# Mutations in a nanobody designed against a Theionarchaea glutaredoxin domain-containing protein

The starting design was a nanobody that set all three of its binding loops (CDRs) against a glutaredoxin domain-containing protein from unclassified Theionarchaea. Every structure and binding effect described here was predicted by computation, and none was measured.

Target sequence, possibly one domain of the protein: MNYSLDKYTTHVKGENRGNIVMFTLNSCPWCRKTKQLLNTIGVEYSYVDIDCAAREDRQRLMETLEKWNPACIFPTVVINKDQCISGHNQFRIREALEKHQSTVDKEN

Starting nanobody: QVQLVESGGGLVQAGGSLRLSCAASGFDLDFRSMHWYRQAPGKEREWVAAIFLLLDFRHYADSVKGRFTISRDNAKNTVYLQMNSLKPEDTAVYYCNVVGQDDDGDEEDYWGQGTQVTVSS

Predicted starting complex, target first:
Amino acid sequence: MNYSLDKYTTHVKGENRGNIVMFTLNSCPWCRKTKQLLNTIGVEYSYVDIDCAAREDRQRLMETLEKWNPACIFPTVVINKDQCISGHNQFRIREALEKHQSTVDKEN
Amino acid sequence: QVQLVESGGGLVQAGGSLRLSCAASGFDLDFRSMHWYRQAPGKEREWVAAIFLLLDFRHYADSVKGRFTISRDNAKNTVYLQMNSLKPEDTAVYYCNVVGQDDDGDEEDYWGQGTQVTVSS
């Protein structure tokens, strides 16, 4: 795990639907809406507000984001270190979470 | 509709300078990166530089670092690539690129038509 990422990571408790990590900006309205969405659904996730990081660490955090999402769109939601959802894409976020819910809960 | 229009290419002698422009319309760049790529004949498209103005983030390929500077005009939705100390190996078609999103939030790549840069020895 990247040192800069660990240092600035905030954990939000909730139902485990996979490893969810968001790259965000505190100043970005879409990032706040995405956090609100996940909070309402009640899933466990982590996020990193890059604009709140110390200046010397922002470069490395942005380079980490760029590896997942070269467009550097905020937010970027990374699920299970595999799937990347770019932007406040409510439809794709819900779809990904339903996939994990179907695996755990069964009732489809 | 999103459009990207490059300009400023041309023929220049080695050691010379050119300034490329990429004018963007149809979306807000504040939370996105704009990129410059280039493609020489018979080669794959190569990433050159990126800019994310909100975080004062600029990043360059090693081959152009120290010679090229990416910037934005605050009064326009336009990004520039200042190319100094040009070499024949910089000869290529230069493209600007932004990743956008459709109404469903799915990514769509946007590319300009390109502008030719030719550096003679």
């Amino acid at each position: 795990m990247n040192y800069s990422l660990d240092k600035y990571t905030t954990h939000v408790k909730g139902e485990n639907r996979g490893n969810i990590v968001m790259f965000t900006l505190n100043s970005c309205p879409w990032c706040r809406k995405t956090k609100q969405l996940l909070n309402t659904i009640g899933v466990e996730y982590s996020y990193v507000d890059i604009d709140c990081a110390a200046r010397e660490d922002r470069q490395r955090l942005m380079e980490t984001l760029e590896k997942w999402n070269p467009a550097c769109i905020f937010p970027t939601v990374v699920i299970n270190k595999d799937q990347c959802i770019s932007g406040h894409n409510q439809f794709r976020i819900r779809e990904a979470l339903e996939k994990h819910q179907s695996t755990v809960d069964k009732e489809n | 509709q999103v459009q990207l229009v490059e300009s400023g290419g041309g023929l220049v002698q080695a050691g010379g300078s050119l300034r490329l422009s990429c004018a963007a319309s149809g979306f807000d760049l504040d939370f996105r990166s704009m990129h410059w790529y280039r493609q020489a004949p018979g080669k794959e498209r190569e990433w050159v530089a990126a800019i994310f103005l909100l975080l004062d983030f600029r990043h360059y390929a090693d081959s152009v670092k120290g010679r090229f500077t990416i910037s934005r005009d605050n009064a326009k939705n336009t990004v520039y690539l200042q190319m100094n100390s040009l070499k024949p190996e910089d000869t290529a078609v230069y493209y600007c690129n932004v990743v956008g999103q459709d109404d469903d939030g799915d990514e769509e790549d946007y590319w300009g038509q390109g502008t030719q840069v030719t550096v003679s020895s």

Numbering is sequential along each chain and follows no antibody scheme. In CDR2, F52, L55 and F57 covered a largely hydrophobic patch around target L25, M62 and F74. In CDR1, F31 rested on target C28. In CDR3, V99 lay against target A71 and I73, while E107 hydrogen-bonded to target S86. Each trial was compared with the best design up to that point, called the parent sequence.

Trial 1. Q101L was predicted to strengthen binding. The CDR3 glutamine had only grazed target I73 and G87, whereas leucine settled against both and against target W30, probably because a nonpolar side chain suited this surface better. Binder G105 also gained a backbone-to-backbone hydrogen bond with target H88, although binder L55 lost contact with target L25. The mutation was carried forward.

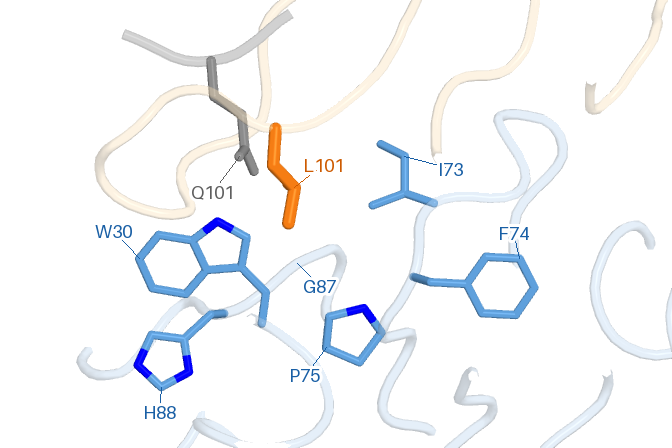
Q101L near target W30, I73 and G87, with the old binder laid onto the new pose, the old side chain gray, the new one orange and target residues blue. Only one of the repeated predictions is pictured each time, with dashes for its possible hydrogen bonds; the discussion ignores those that don't recur across predictions.

Trial 2. With S33W/D103R/G105F, computed binding went down sharply. In the parent sequence, S33 hydrogen-bonded to the backbone of target A71, D103 brushed target W30, and G105 bonded to target H88. The variant could not be placed reliably. Large rings at two small positions may have crowded the interface, but no single mutation could be blamed.

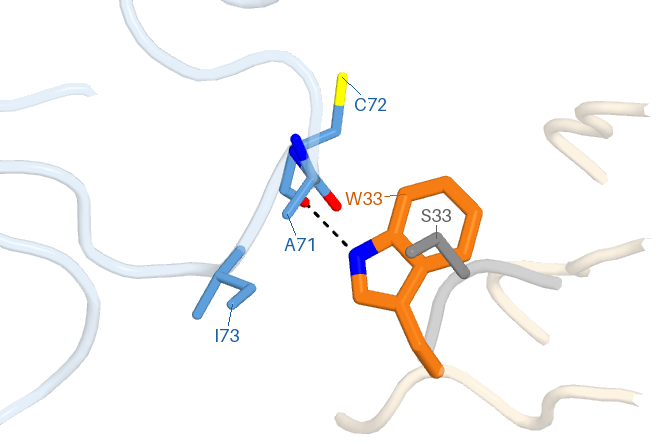
S33W beside target A71, C72 and I73.

Trial 3. F31L/F57L/L101M came out far behind in the prediction. Binder F31 had lain against target L25, S27 and C28, binder F57 against target Q59, M62 and E63, and binder L101 against target W30, I73 and G87. Reshaping three packing residues together may have spoiled the fit, though no dependable structure was available to show how.

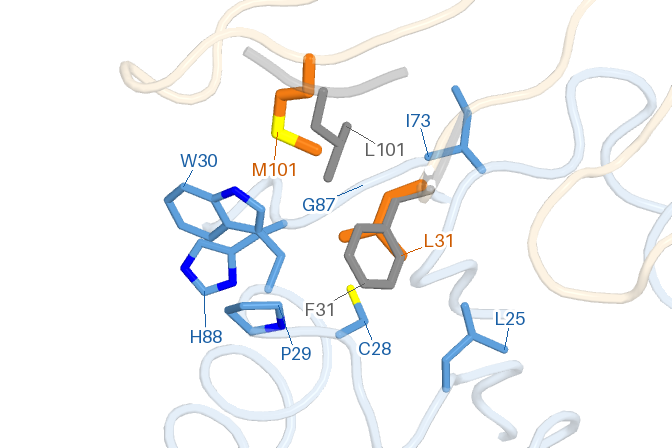
L101M and F31L, laid onto the parent's pose, near target L25, C28, W30 and I73.

Trial 4. The predicted effect of H35N/D102T/G105K was strongly negative. Binder H35 had made only glancing contact with target P70 and A71, as had binder D102 with target W30. Lysine may have disfavored the backbone shape that let glycine bond to target H88, but the variant's placement was too uncertain to tell.

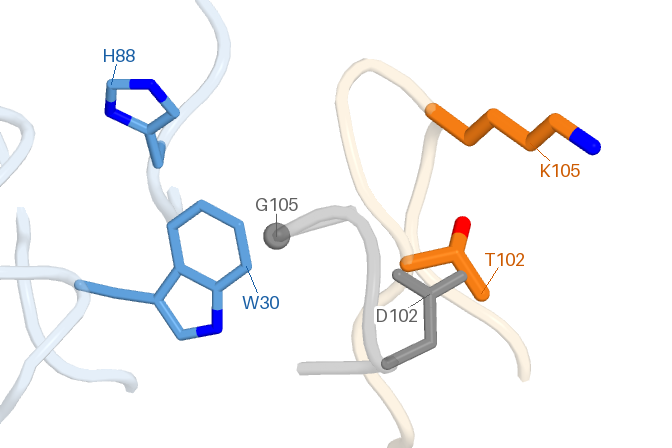
G105K and D102T, laid onto the parent's pose, near target W30 and H88.

Trial 5. F52W lowered computed binding. Phenylalanine had contacted target L25, M62 and F74. Tryptophan kept only M62 of these, leaning instead on target C72 and hydrogen-bonding to its backbone. Binder L55 regained target L25, but binder F31 lost it, and the bond from binder S33 to target A71 disappeared. The larger ring seemed to disturb more than its new bond repaid.

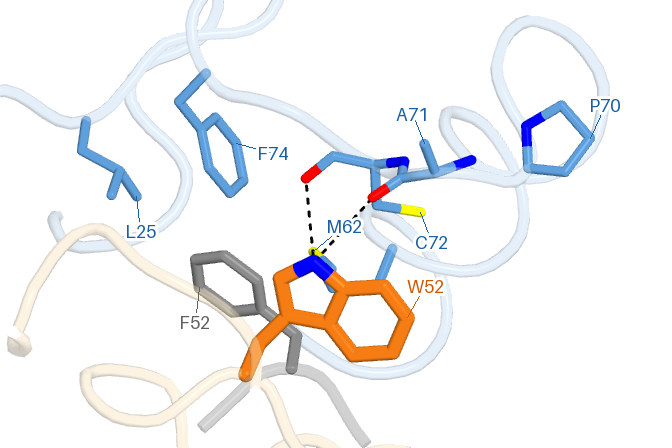
F52W among target L25, M62, C72 and F74.

Trial 6. L55W/H59K/G105W was predicted to weaken binding greatly. Binder L55 had sat against target D51 and M62, while binder H59 and G105 had hydrogen-bonded to target E66 and H88, respectively. No trustworthy pose emerged, so crowding by the tryptophans and loss of the histidine's bond both remained conjectures.

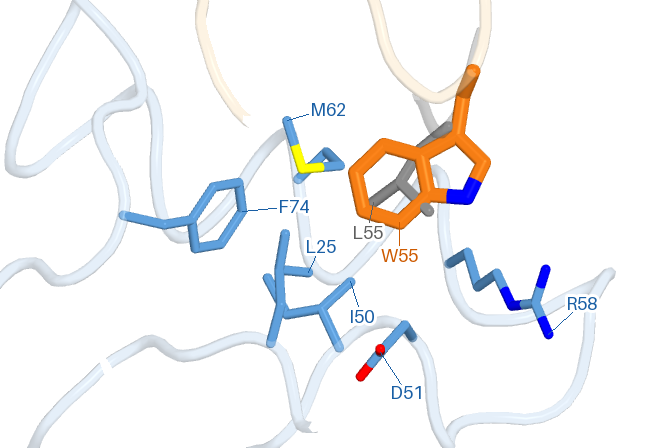
L55W near target L25, I50, D51 and M62.

Trial 7. F52K/D104E/E107V fell behind the parent sequence in the prediction. Binder K52 touched target F74 and bonded to the backbone of target C72, but gave up the ring's contacts with target L25 and M62. Binder V107 stayed against target I73 and S86 without glutamate's hydrogen bond, and binder E104 remained peripheral. A charge in the hydrophobic patch and the missing bond were both plausible costs.

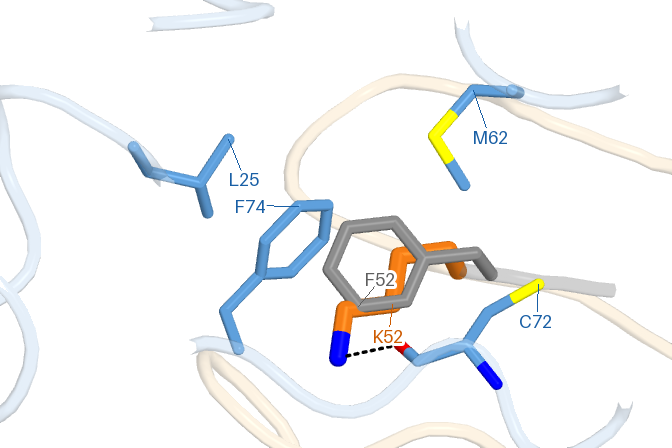
F52K with target L25, M62, C72 and F74.

Trial 8. With F31L/F57Y/D106L, computed binding went up by a large margin. Binder Y57 kept the ring's contacts with target Q59, M62 and E63 and added a hydrogen bond to target E66, a natural partner for its hydroxyl. Binder L106 met target N89, where aspartate had made no steady contact, and binder L55 gained target L25 and F74. These gains apparently outweighed the retreat of binder L31, which only skimmed target L25. The individual contributions were not separated, and all three mutations entered the parent sequence.

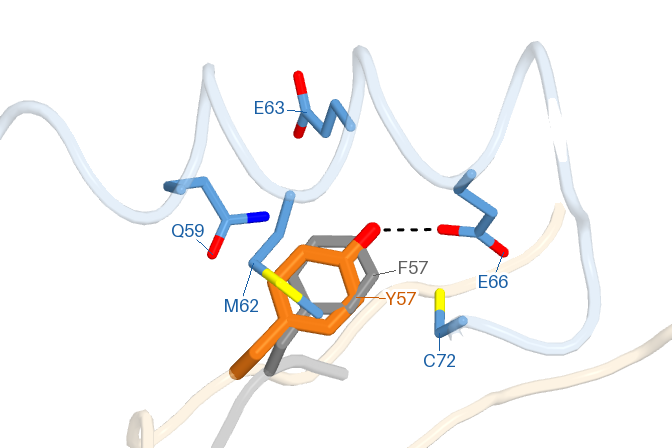
F57Y alongside target Q59, M62, E63 and E66.

Trial 9. F52Q/L55V/G105S had a large negative predicted effect. Binder Q52 lost target L25, and the shorter V55 lost target L25, I50 and F74. Binder S105 touched target W30 and H88 and bonded to the latter's backbone, but binder L106 came away from target N89. Thinner coverage of the hydrophobic patch was a likely contributor.

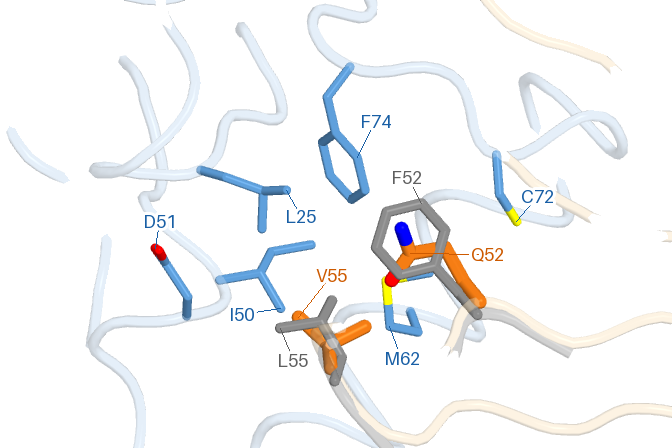
L55V and F52Q near target L25, I50, M62 and F74.

Trial 10. L54H/D102N/D104E came out ahead in the prediction. Binder L54 had scarcely reached target L25 and S27, whereas histidine hydrogen-bonded to S27. Binder positions 102 and 104 kept only faint contacts around target W30, and binder L55 lost target L25 and F74. Pairing a polar side chain with the serine was the most visible explanation, though it was not tested alone. All three mutations were kept.

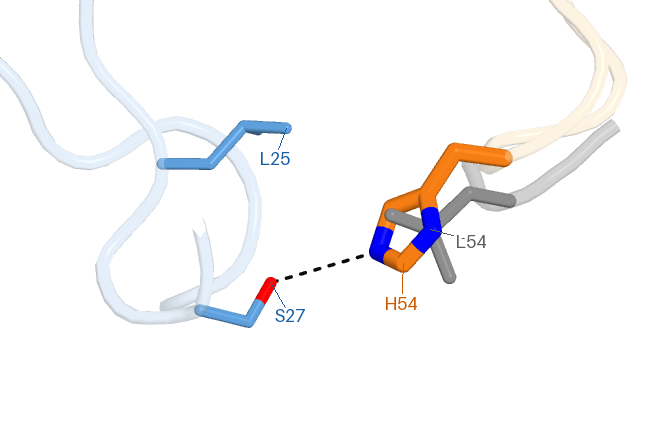
L54H next to target L25 and S27.

Trial 11. L101E/E104T/G105T sent computed binding steeply down, leaving no credible pose. Glutamate put a charge where leucine had lain on target W30, I73 and G87, and threonine replaced the glycine bonded to target H88. Either could have been costly, while binder E104 had had little contact to lose.

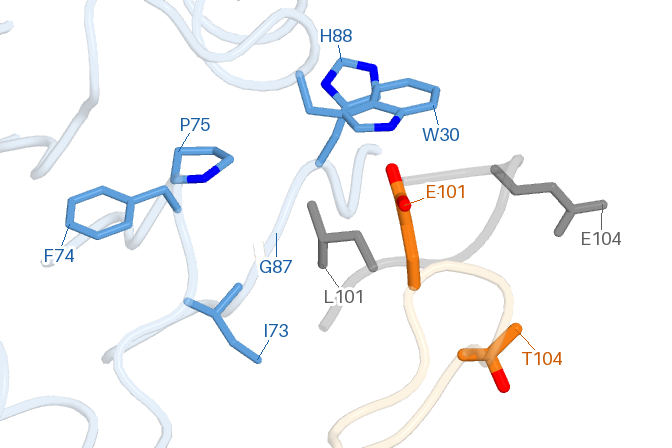
L101E and E104T, laid onto the parent's pose, near target W30, I73, G87 and H88.

Trial 12. G100T was predicted to weaken binding. Glycine and threonine alike hardly touched target I73, so direct contact did not explain the result. Elsewhere, binder F52 lost target L25, binder H54 its bond to target S27, and binder E107 its contact with target I73, while binder L55 regained target L25 and F74. This suggested a shift in how the nanobody sat.

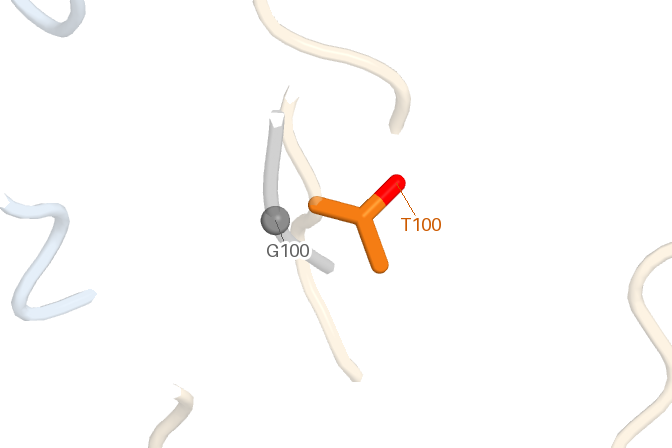
G100T, with no target residue close enough to be drawn.

Trial 13. S33A finished far behind in the prediction. Removing the hydroxyl abolished the hydrogen bond to the backbone of target A71, and alanine barely reached target A71 and C72. New contacts, including binder L55 with target L25 and I50, did not compensate. This single mutation pointed to the serine's bond as an important anchor.

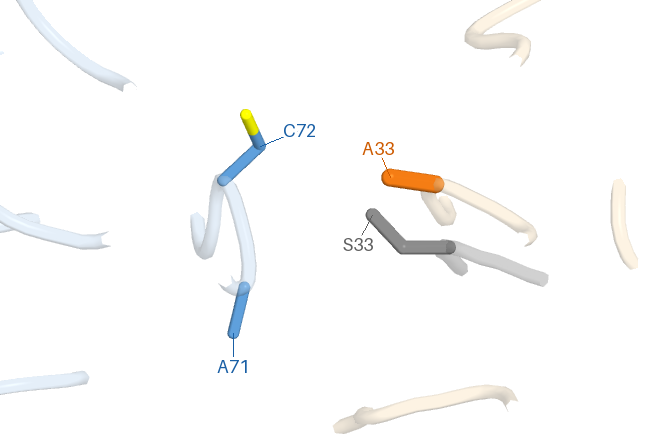
S33A beside target A71 and C72.

Trial 14. For S33V, the predicted effect was also strongly negative. Valine pressed against target C72 but could not replace the bond to target A71, and binder H54 lost its bond to target S27. Binder H35 gained a hydrogen bond to the backbone of target P70, and binder D56 a salt bridge with target R55, yet these apparently could not stand in for the hydroxyl.

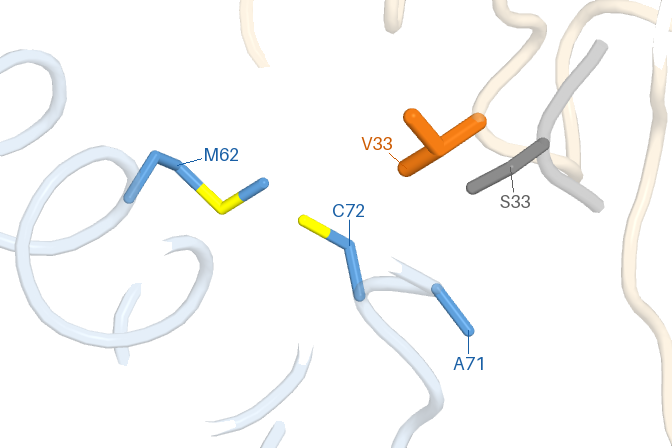
S33V near target M62, A71 and C72.

Trial 15. S33D/L55K/N102Y was predicted to weaken binding severely, and the variant found no reliable position. Aspartate would ordinarily be unable to donate serine's hydrogen bond to target A71, and lysine brought a charge where leucine had touched target M62. Both were plausible causes, although a role for the tyrosine near target W30 could not be excluded.

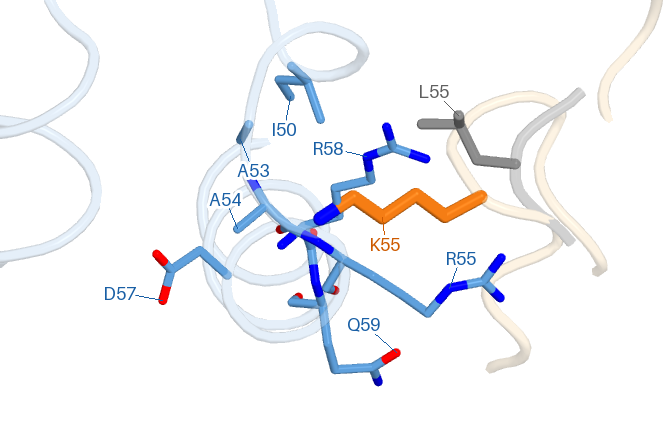
L55K, laid onto the parent's pose, near target I50, R55, R58 and Q59.

Trial 16. Computed binding went down with L31Y/G100T/E107V. Unlike leucine, binder Y31 sat against target L25 and S27 and bonded to the latter's backbone. However, binder V107 lacked the hydrogen bond to target S86, and binder T100, already unfavorable alone, made no steady contact. Any benefit from the tyrosine may have been masked.

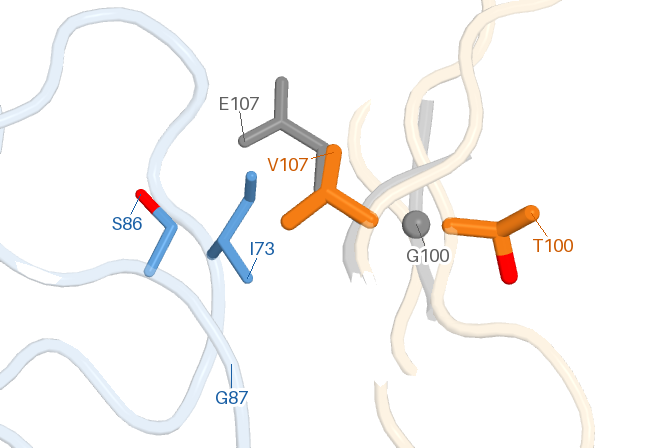
E107V and G100T with target I73, S86 and G87.

The best design was the one from trial 10, which carried F31L/L54H/F57Y/Q101L/D102N/D104E/D106L. It came out far ahead of the starting design in the prediction, with a confidently modelled interface.

Final nanobody: QVQLVESGGGLVQAGGSLRLSCAASGFDLDLRSMHWYRQAPGKEREWVAAIFLHLDYRHYADSVKGRFTISRDNAKNTVYLQMNSLKPEDTAVYYCNVVGLNDEGLEEDYWGQGTQVTVSS

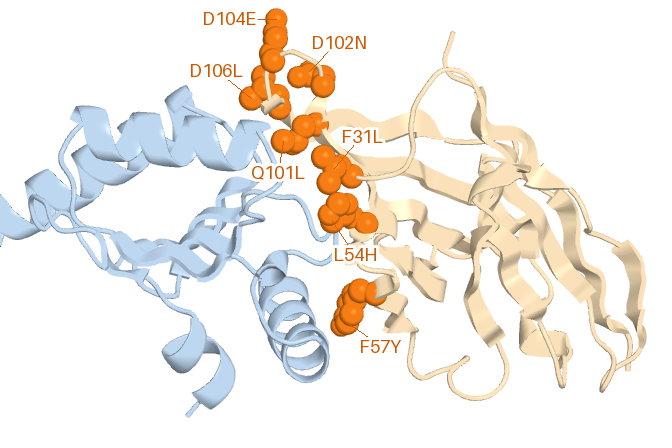
The whole final complex, with the target pale blue, the binder pale orange and side chains that differ from the start as orange spheres.

Overall, the predictions favored nonpolar coverage of two target surfaces. At target L25, M62 and F74, they favored phenylalanine at binder position 52, with L55 alongside. Around target W30, A71 and I73, they favored leucine over glutamine at binder position 101, beside V99, which was never varied.

Around these surfaces, they favored well-placed hydrogen bonds, most clearly from binder S33 to the backbone of target A71. Evidence from combined mutations also supported binder H54 facing target S27, binder Y57 and H59 facing target E66, and binder E107 facing target S86, along with binder L106 resting on target N89. Glycine appeared safest at binder position 105, next to target H88, although it was never replaced alone.

In the binder, the predictions argued against removing the hydroxyl at 33, enlarging the ring at 52 or placing threonine at 100, and more tentatively against charges at 52, 55 and 101.